Engineer: The target is ENN72_02145, a UPF0102 protein from a Bacillota bacterium: MSSNREIGAHAENKAAEYLKQKGYHILEQNFRTPLGEIDIIAKNKRDIVFCEVKYRKGVKAPSLEMINKDKQKKIIKAAYAYIKKNEHKWKKPYDFRFDALGLSDREVIHIEGAFYEC
The starting binder is this nanobody: QVQLQESGGGLVQAGGSLRLSCAASGTTSDPFIMGWYRQAPGKERELVASIVSERARKYADSVKGRFTISRDNAKNTVYLQMNSLKPEDTAVYYCAVGGRDLARLRSIYPYWGQGTQVTVSS

Predicted starting complex, target first:
């Protein structure tokens, strides 16, 4: 019987593989700050993407409309911390965005730009 | 405290260009983020572009390739270069500025300008 931690790690690894197959390079998983955390950070040629991952057992992926505003703020603050920590390594500018990935045993739903700073 | 001074709006024909600027003064220096939002009549305010640094920017899909955001930290000023303007870009454009201390903020953008009108005629 898998623990909730093992199930969460499995879901994040599946999300990372999905992103790799879409042409993203994974920069970091489980990025944590005192202000918040980000499940997956990835990039392609133009974008750095800060991904929230949700998993539900079964056939259908979970609804992604449930990222509440307090969690959005924490993700955004953690993303800004990541940018300030790492931007000196980047040789060119990137656009950035916040995505949501919903996974089940059978499906992946990917919402690009699921939220932004308001 | 923090005061935002927007300029550069006006009336322009479709296909034309405008450059907006917004200077921040007061107690905020080197904010984590600066941005431009717009609001057309009867619509909600929407993101146009935001900038954390010269290496990390965000654009609305509707303006990618046409608009460029930049910032001059020495002047605490954010710019929006708007090229290939369309009638759909007609809106009041607002400058927004974040704080320096993300841990103490209740919102990402505590400071907003009064807005500048951009009107694009066909």
């Amino acid at each position: 019987m898998s623990s909730n931690r093992e199930i969460g790690a499995h879901a994040e690894n599946k999300a990372a593989e999905y992103l790799k197959q879409k042409g993203y390079h994974i920069l970091e998983q489980n990025f944590r700050t005192p202000l918040g955390e980000i499940d997956i950070i990835a990039k392609n040629k133009r974008d750095i993407v800060f991904c929230e991952v949700k998993y539900r057992k079964g056939v259908k992926a979970p609804s992604l409309e449930m990222i509440n505003k307090d969690k959005q703020k924490k993700i955004i603050k953690a993303a800004y911390a990541y940018i300030k920590k790492n931007e000196h390594k980047w040789k060119k500018p990137y656009d950035f965005r916040f995505d949501a990935l919903g996974l089940s045993d059978r499906e992946v739903i990917h919402i690009e730009g699921a939220f932004y700073e308001c | 405290q923090v005061q935002l001074q927007e300029s550069g709006g006006g009336l322009v024909q479709a296909g034309g260009s405008l450059r907006l600027s917004c200077a921040a003064s007061g107690t905020t220096s080197d904010p984590f983020i600066m941005g431009w939002y717009r609001q057309a009549p009867g619509k909600e305010r929407e993101l146009v572009a935001s900038i954390v640094s010269e290496r990390a920017r965000k654009y609305a899909d509707s303006v990618k390739g046409r608009f460029t955001i930049s910032r001059d930290n020495a002047k605490n000023t954010v710019y929006l270069q708007m090229n290939s303007l369309k009638p759909e870009d007609t809106a009041v454009y607002y400058c927004a500025v974040g704080g320096r201390d993300l841990a103490r903020l209740r919102s990402i953008y505590p400071y907003w300008g009064q807005g500048t009108q951009v009107t694009v005629s066909s």
Where does it sit?

Analyst: Against a target helix carrying Y80, I83 and E87, a strand from Y94 to F98, and the tail around E117. Both chains are numbered sequentially, without an antibody scheme. All structures and outcomes here are computed, not measured.

Engineer: Each mutant builds on the running best. Take V to I at position 52 and A to L at position 56, in the binder's CDR2. Both original residues touch the target's I83 and F96. Does this favour or disfavour binding?

Analyst: It strongly disfavours predicted binding. L56 reaches the target's W90 and Y94, but binder R55 loses hydrogen bonds to the helix. The added bulk may displace the loop.

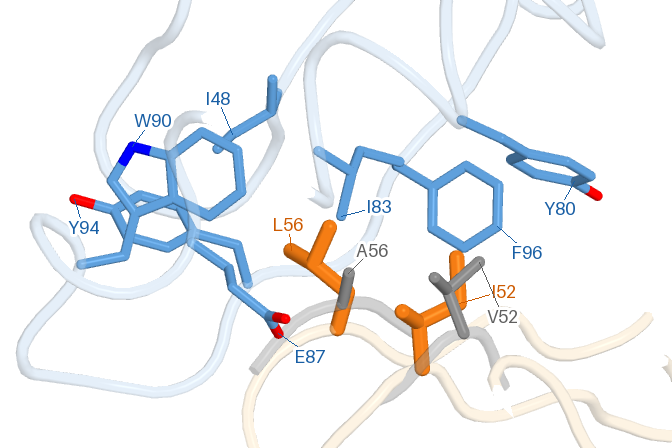
Changes at 52 and 56 near target Y80, I83 and F96, with old side chains gray, new ones orange and target residues blue. The close-ups each come from a single predicted structure, whose polar contacts are dashed; the text follows the consensus of the predictions, so the two can differ.

Engineer: What is the expected outcome of K to F at position 58, a CDR2 lysine against the target's F96 and Y116?

Analyst: Probably improved binding, making this the running best. Phenylalanine keeps both partners, and likely suits aromatic neighbours better than a charge does.

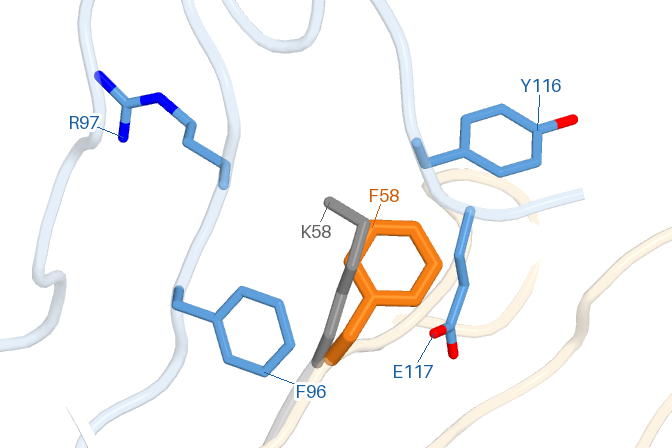
Phenylalanine 58 near target F96 and Y116.

Engineer: Binder V52 touches the target's Y80, I83 and F96. Will V to Y at position 52 strengthen engagement?

Analyst: No, predicted binding is far weaker. Tyrosine retains only Y80, suggesting too little room for its ring.

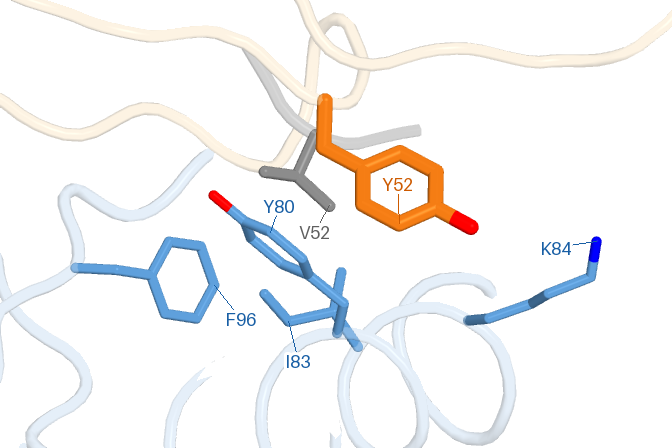
Tyrosine 52 near target Y80, I83 and F96.

Engineer: What happens with S to N at position 53 and Y to L at position 59? The serine hydrogen-bonds to target E87; the tyrosine rests against D95.

Analyst: Binding probably deteriorates sharply. No reliable placement emerges, so neither change can be singled out.

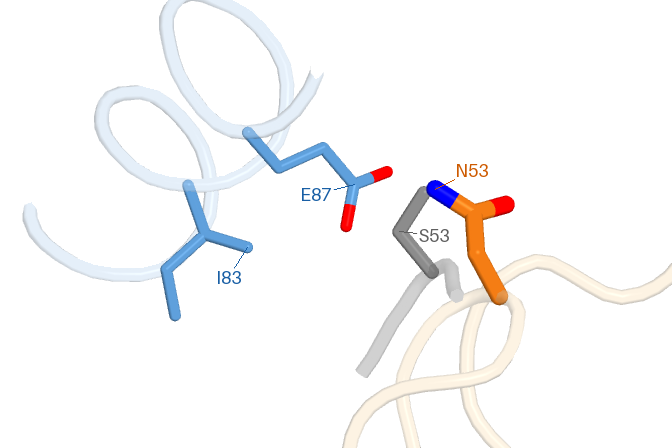
Asparagine 53 near target I83 and E87, with the mutant overlaid on the earlier pose.

Engineer: Do I to K at position 33 and E to S at position 54 damage the interface? The CDR1 isoleucine touches target Y80, and the glutamate's backbone bonds to E87.

Analyst: No, binding likely benefits, and both carry forward. K33 keeps Y80 and forms a salt bridge with target E117, while S54 only grazes E87 and P93. Binder F58 gains I83 and F98. Removing an acid near E87 may also help.

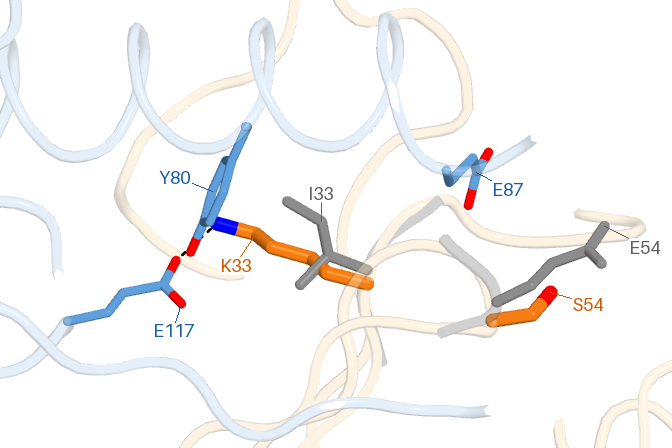
Lysine 33 and serine 54 with target Y80, E87 and E117.

Engineer: Stronger or weaker with K to D at position 33 and L to M at position 102? That lysine pairs with target E117; the CDR3 leucine meets L35, Y80 and A81.

Analyst: Far weaker, by prediction, with no dependable pose. Aspartate could repel E117, though methionine's part is unknown.

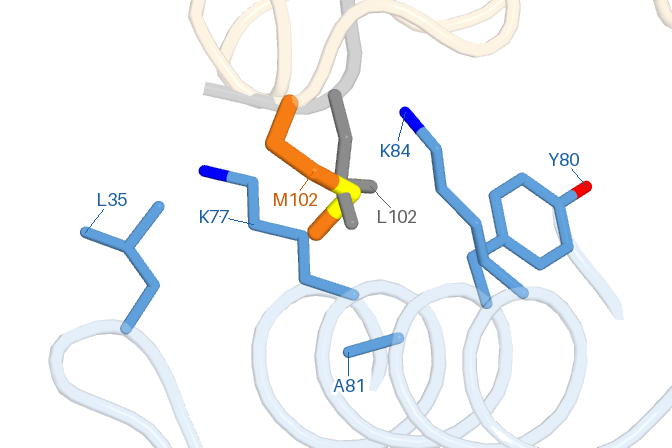
Methionine 102 with target L35, Y80 and A81.

Engineer: CDR3's L105 only brushes target K77 and Y80. Does L to Y at position 105 favour binding?

Analyst: It disfavours predicted binding. Tyrosine merely skims K77, and binder D61 loses a hydrogen bond to target Y116. The local contacts offer little explanation.

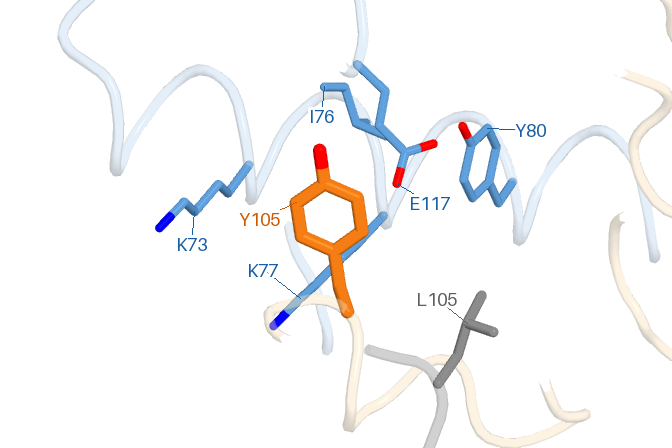
Tyrosine 105 with target K77 and Y80, the old binder overlaid on the new pose.

Engineer: What should I expect from A to L at position 56 with L to F at position 105? The alanine touches target I83 and F96; the leucine grazes the helix.

Analyst: Probably much diminished binding. L56 adds the target's I48 and W90, but binder F58 loses I83 and F98, and F105 hardly engages. Crowding at 56 is plausible, though not isolated.

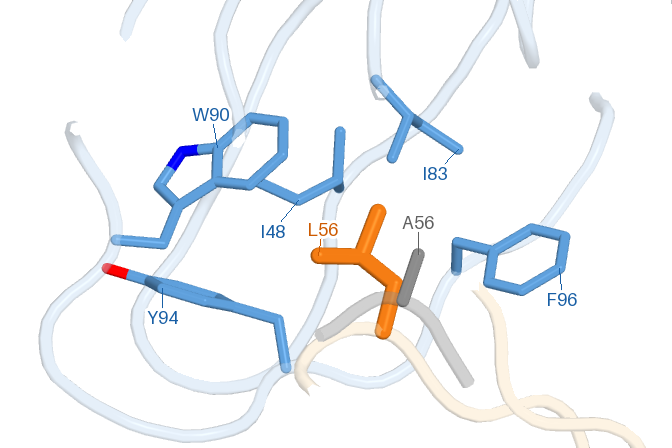
Leucine 56 among target I48, I83, W90 and F96.

Engineer: Binder F58 now nestles among target F50, I83, F96 and F98. Will V in place of F at position 58 bind more strongly?

Analyst: No, far less strongly in the model. Valine touches only F96 and Y116, apparently too short to fill that hydrophobic patch.

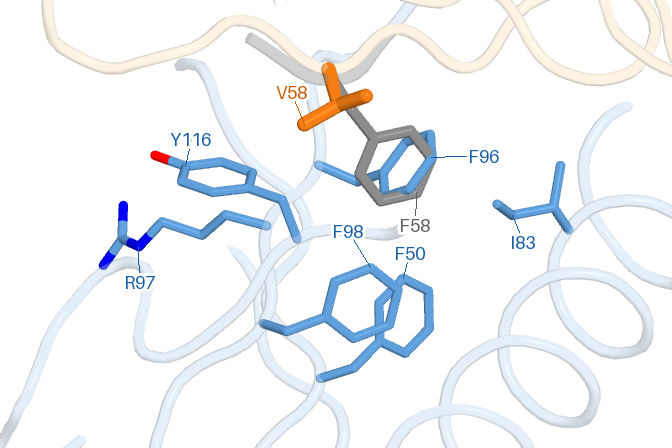
Valine 58 with target F50, F96, F98 and Y116.

Engineer: What happens with S to T at position 54 and L to Q at position 105, both currently at the fringe of the interface?

Analyst: Binding probably deteriorates. T54 hydrogen-bonds to target E87, but Q105 makes no lasting contact and binder F58 loses I83 and F98. The lost packing may outweigh the new bonds.

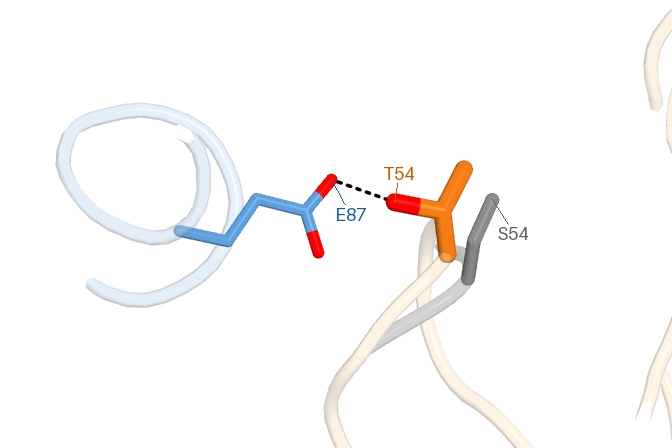
Threonine 54 beside target E87.

Engineer: CDR1's F32 lies against target Y80 and K84. Does F to M at position 32 damage the interface?

Analyst: No, binding likely holds. Methionine makes no stable contact, so the ring seems to contribute little. The running best stays.

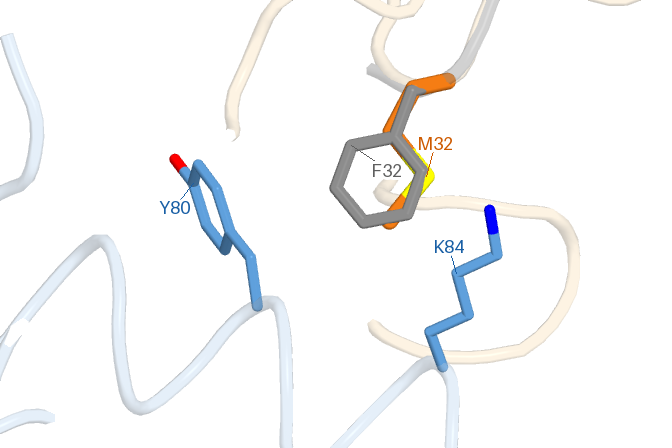
Methionine 32 with target Y80 and K84.

Engineer: Stronger or weaker with R to L at position 55 and I to N at position 108? The arginine contacts target E87, W90, K92 and Y94; the CDR3 isoleucine has no regular partner.

Analyst: Stronger, as predicted, giving a new running best. L55 lies against W90, K92 and P93 and keeps its backbone bond to Y94, while N108 touches C118. Leucine may suit that largely nonpolar surface, but the changes share the credit. The gain comes despite binder K33 losing its salt bridge.

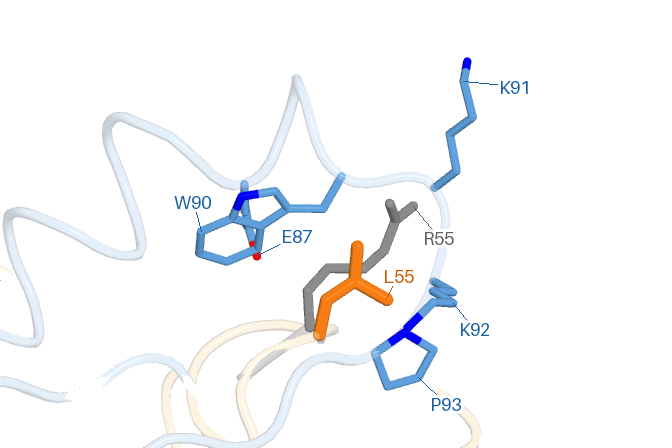
Leucine 55 near target W90, K92 and P93.

Engineer: Take R to V at position 57 and F to I at position 58. The arginine pairs with target D95 and makes backbone bonds to Y94 and F96; the ring fills the hydrophobic patch. Favourable or unfavourable?

Analyst: Very unfavourable for predicted binding. The backbone bonds survive, but the D95 salt bridge goes and I58 retains only F96. Both side-chain losses could matter.

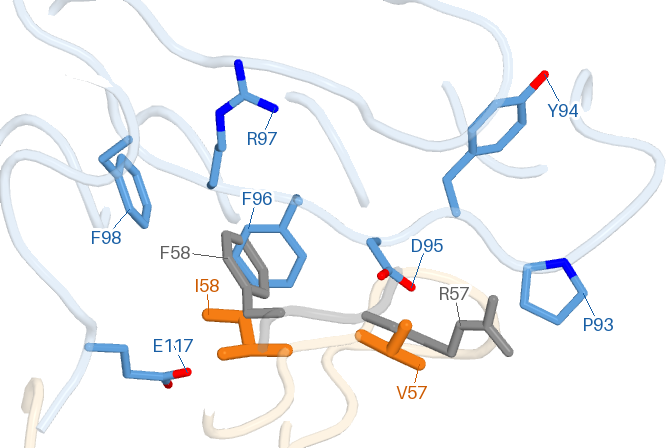
Valine 57 and isoleucine 58 along target Y94, D95 and F96.

Engineer: What is expected from F to H at position 58, in that same patch, with Y to I at position 109, where the CDR3 tyrosine hydrogen-bonds to target E117?

Analyst: Probably diminished binding. H58 meets only F96 and Y116, and I109 loses hold of the target. Histidine may be too polar here, and isoleucine cannot replace the hydroxyl.

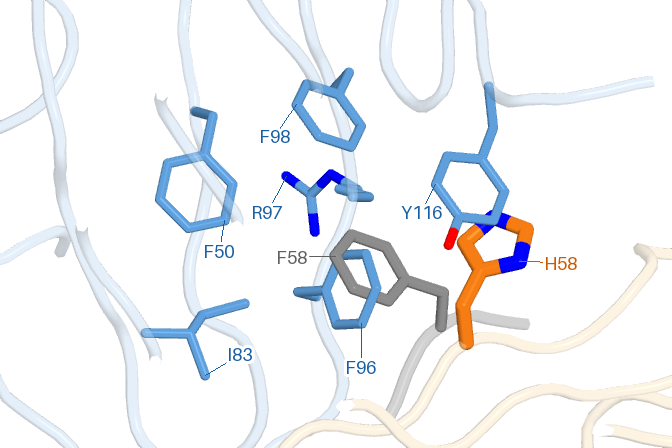
Histidine 58 with target F96, F98 and Y116.

Engineer: Will S to R at position 53 and S to E at position 107 strengthen engagement? The first serine bonds to target E87; the second touches K73 and I76.

Analyst: No, predicted binding is about equal, so neither is kept. R53 forms a salt bridge with E87, and E107 with K77. Water may compete for these charges, leaving little net gain.

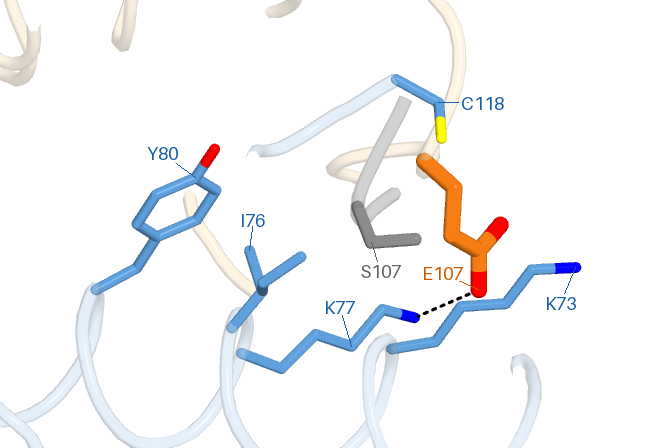
Glutamate 107 near target K73 and K77.

Engineer: What happens with N to F at position 108 and Y to W at position 109, which contact target C118 and E117 respectively?

Analyst: Binding probably stays level, and the running best stands. F108 reaches along the helix from K73 to Y80, and W109 still bonds to E117. Binder residues 50, 102 and 105 lose contacts, perhaps cancelling the gain.

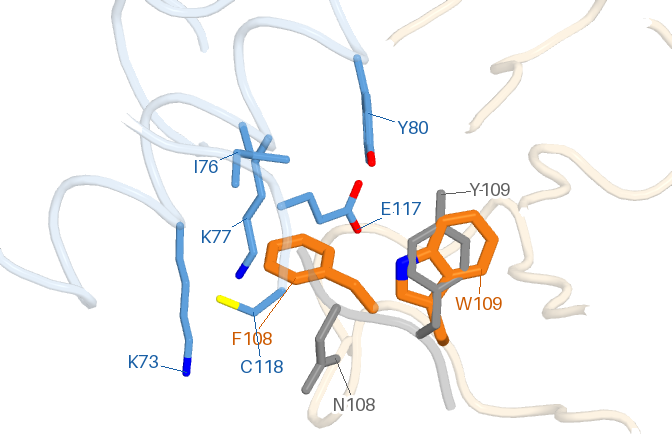
Phenylalanine 108 and tryptophan 109 near target I76, Y80 and E117.

Engineer: Do S to G at position 50 and S to G at position 107 damage the interface? The first serine hydrogen-bonds to target E117; the second touches K73 and I76.

Analyst: Yes, binding likely suffers. Those contacts vanish, and binder Y109 also releases E117. Glycine offers no hydroxyl and may loosen the loops.

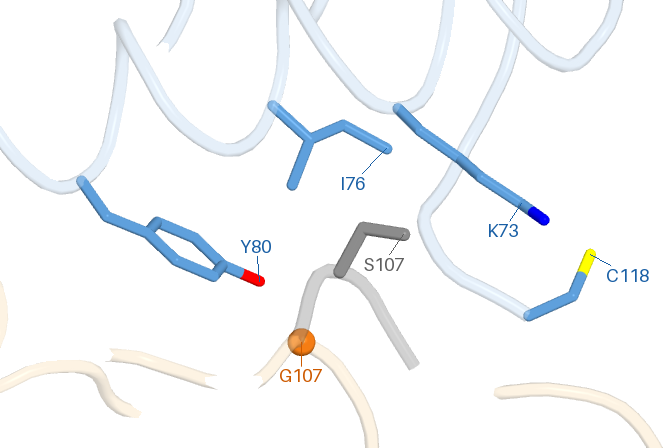
Glycine 107 with target K73 and I76.

Engineer: Stronger or weaker with A to R at position 56 and R to H at position 57? The alanine sits against target I83 and F96; the arginine pairs with D95.

Analyst: Much weaker, the prediction says, with no credible pose. A long, charged side chain at 56 probably fits poorly, though the change at 57 may contribute.

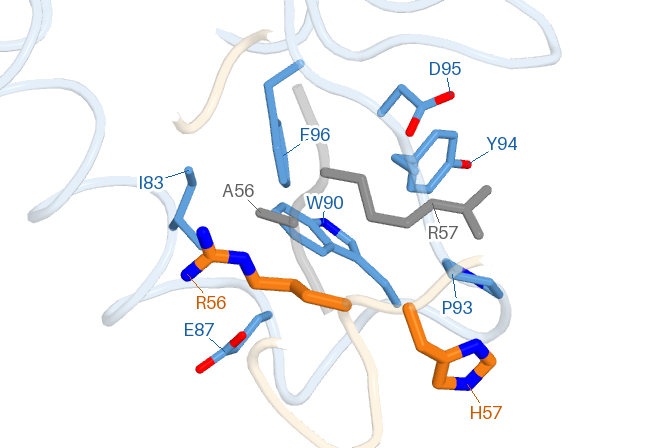
Arginine 56 and histidine 57 with target I83, D95 and F96.

Engineer: Take L to R at position 55 and F to S at position 58. The leucine touches target W90, K92 and P93; the ring contacts F50, F96 and F98, among others. Does this favour binding?

Analyst: It disfavours predicted binding. R55 bonds to the backbone of E87 and W90, but S58 keeps only F96, likely leaving the patch unfilled.

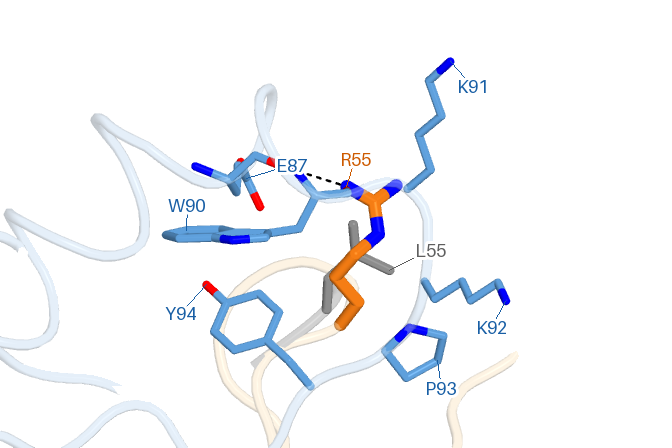
Arginine 55 near target E87, W90 and K92.

Engineer: Which design comes out best overall?

Analyst: The one carrying K33, S54, L55, F58 and N108, predicted to bind far better than the start, with a confidently modelled interface: QVQLQESGGGLVQAGGSLRLSCAASGTTSDPFKMGWYRQAPGKERELVASIVSSLARFYADSVKGRFTISRDNAKNTVYLQMNSLKPEDTAVYYCAVGGRDLARLRSNYPYWGQGTQVTVSS

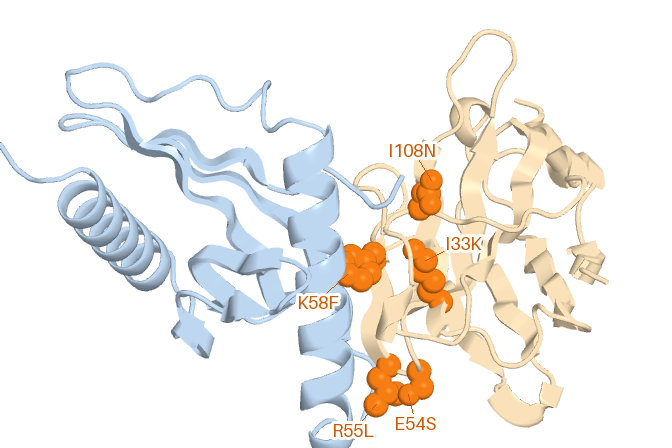
The final complex, target pale blue and binder pale orange, with changed side chains as orange spheres.

Engineer: What does this target want from a binder?

Analyst: The predictions favour a CDR2 whose backbone, at 55 and 57, pairs with the target's Y94 and F96. Phenylalanine at 58 has the clearest support, covering the patch around F96 and F98. Beside it, they favour compact valine at 52 and alanine at 56 against I83, and arginine at 57 facing D95. Serine 50 and tyrosine 109 supply hydrogen bonds to E117. Lysine 33, serine 54, leucine 55 and asparagine 108 are favoured too, though only as paired changes.

The predictions argue against bulk at 52 or 56, smaller or polar residues at 58, and tyrosine at 105, and possibly against an acid at 33. Extra salt bridges or contacts along the helix do not by themselves improve predicted binding.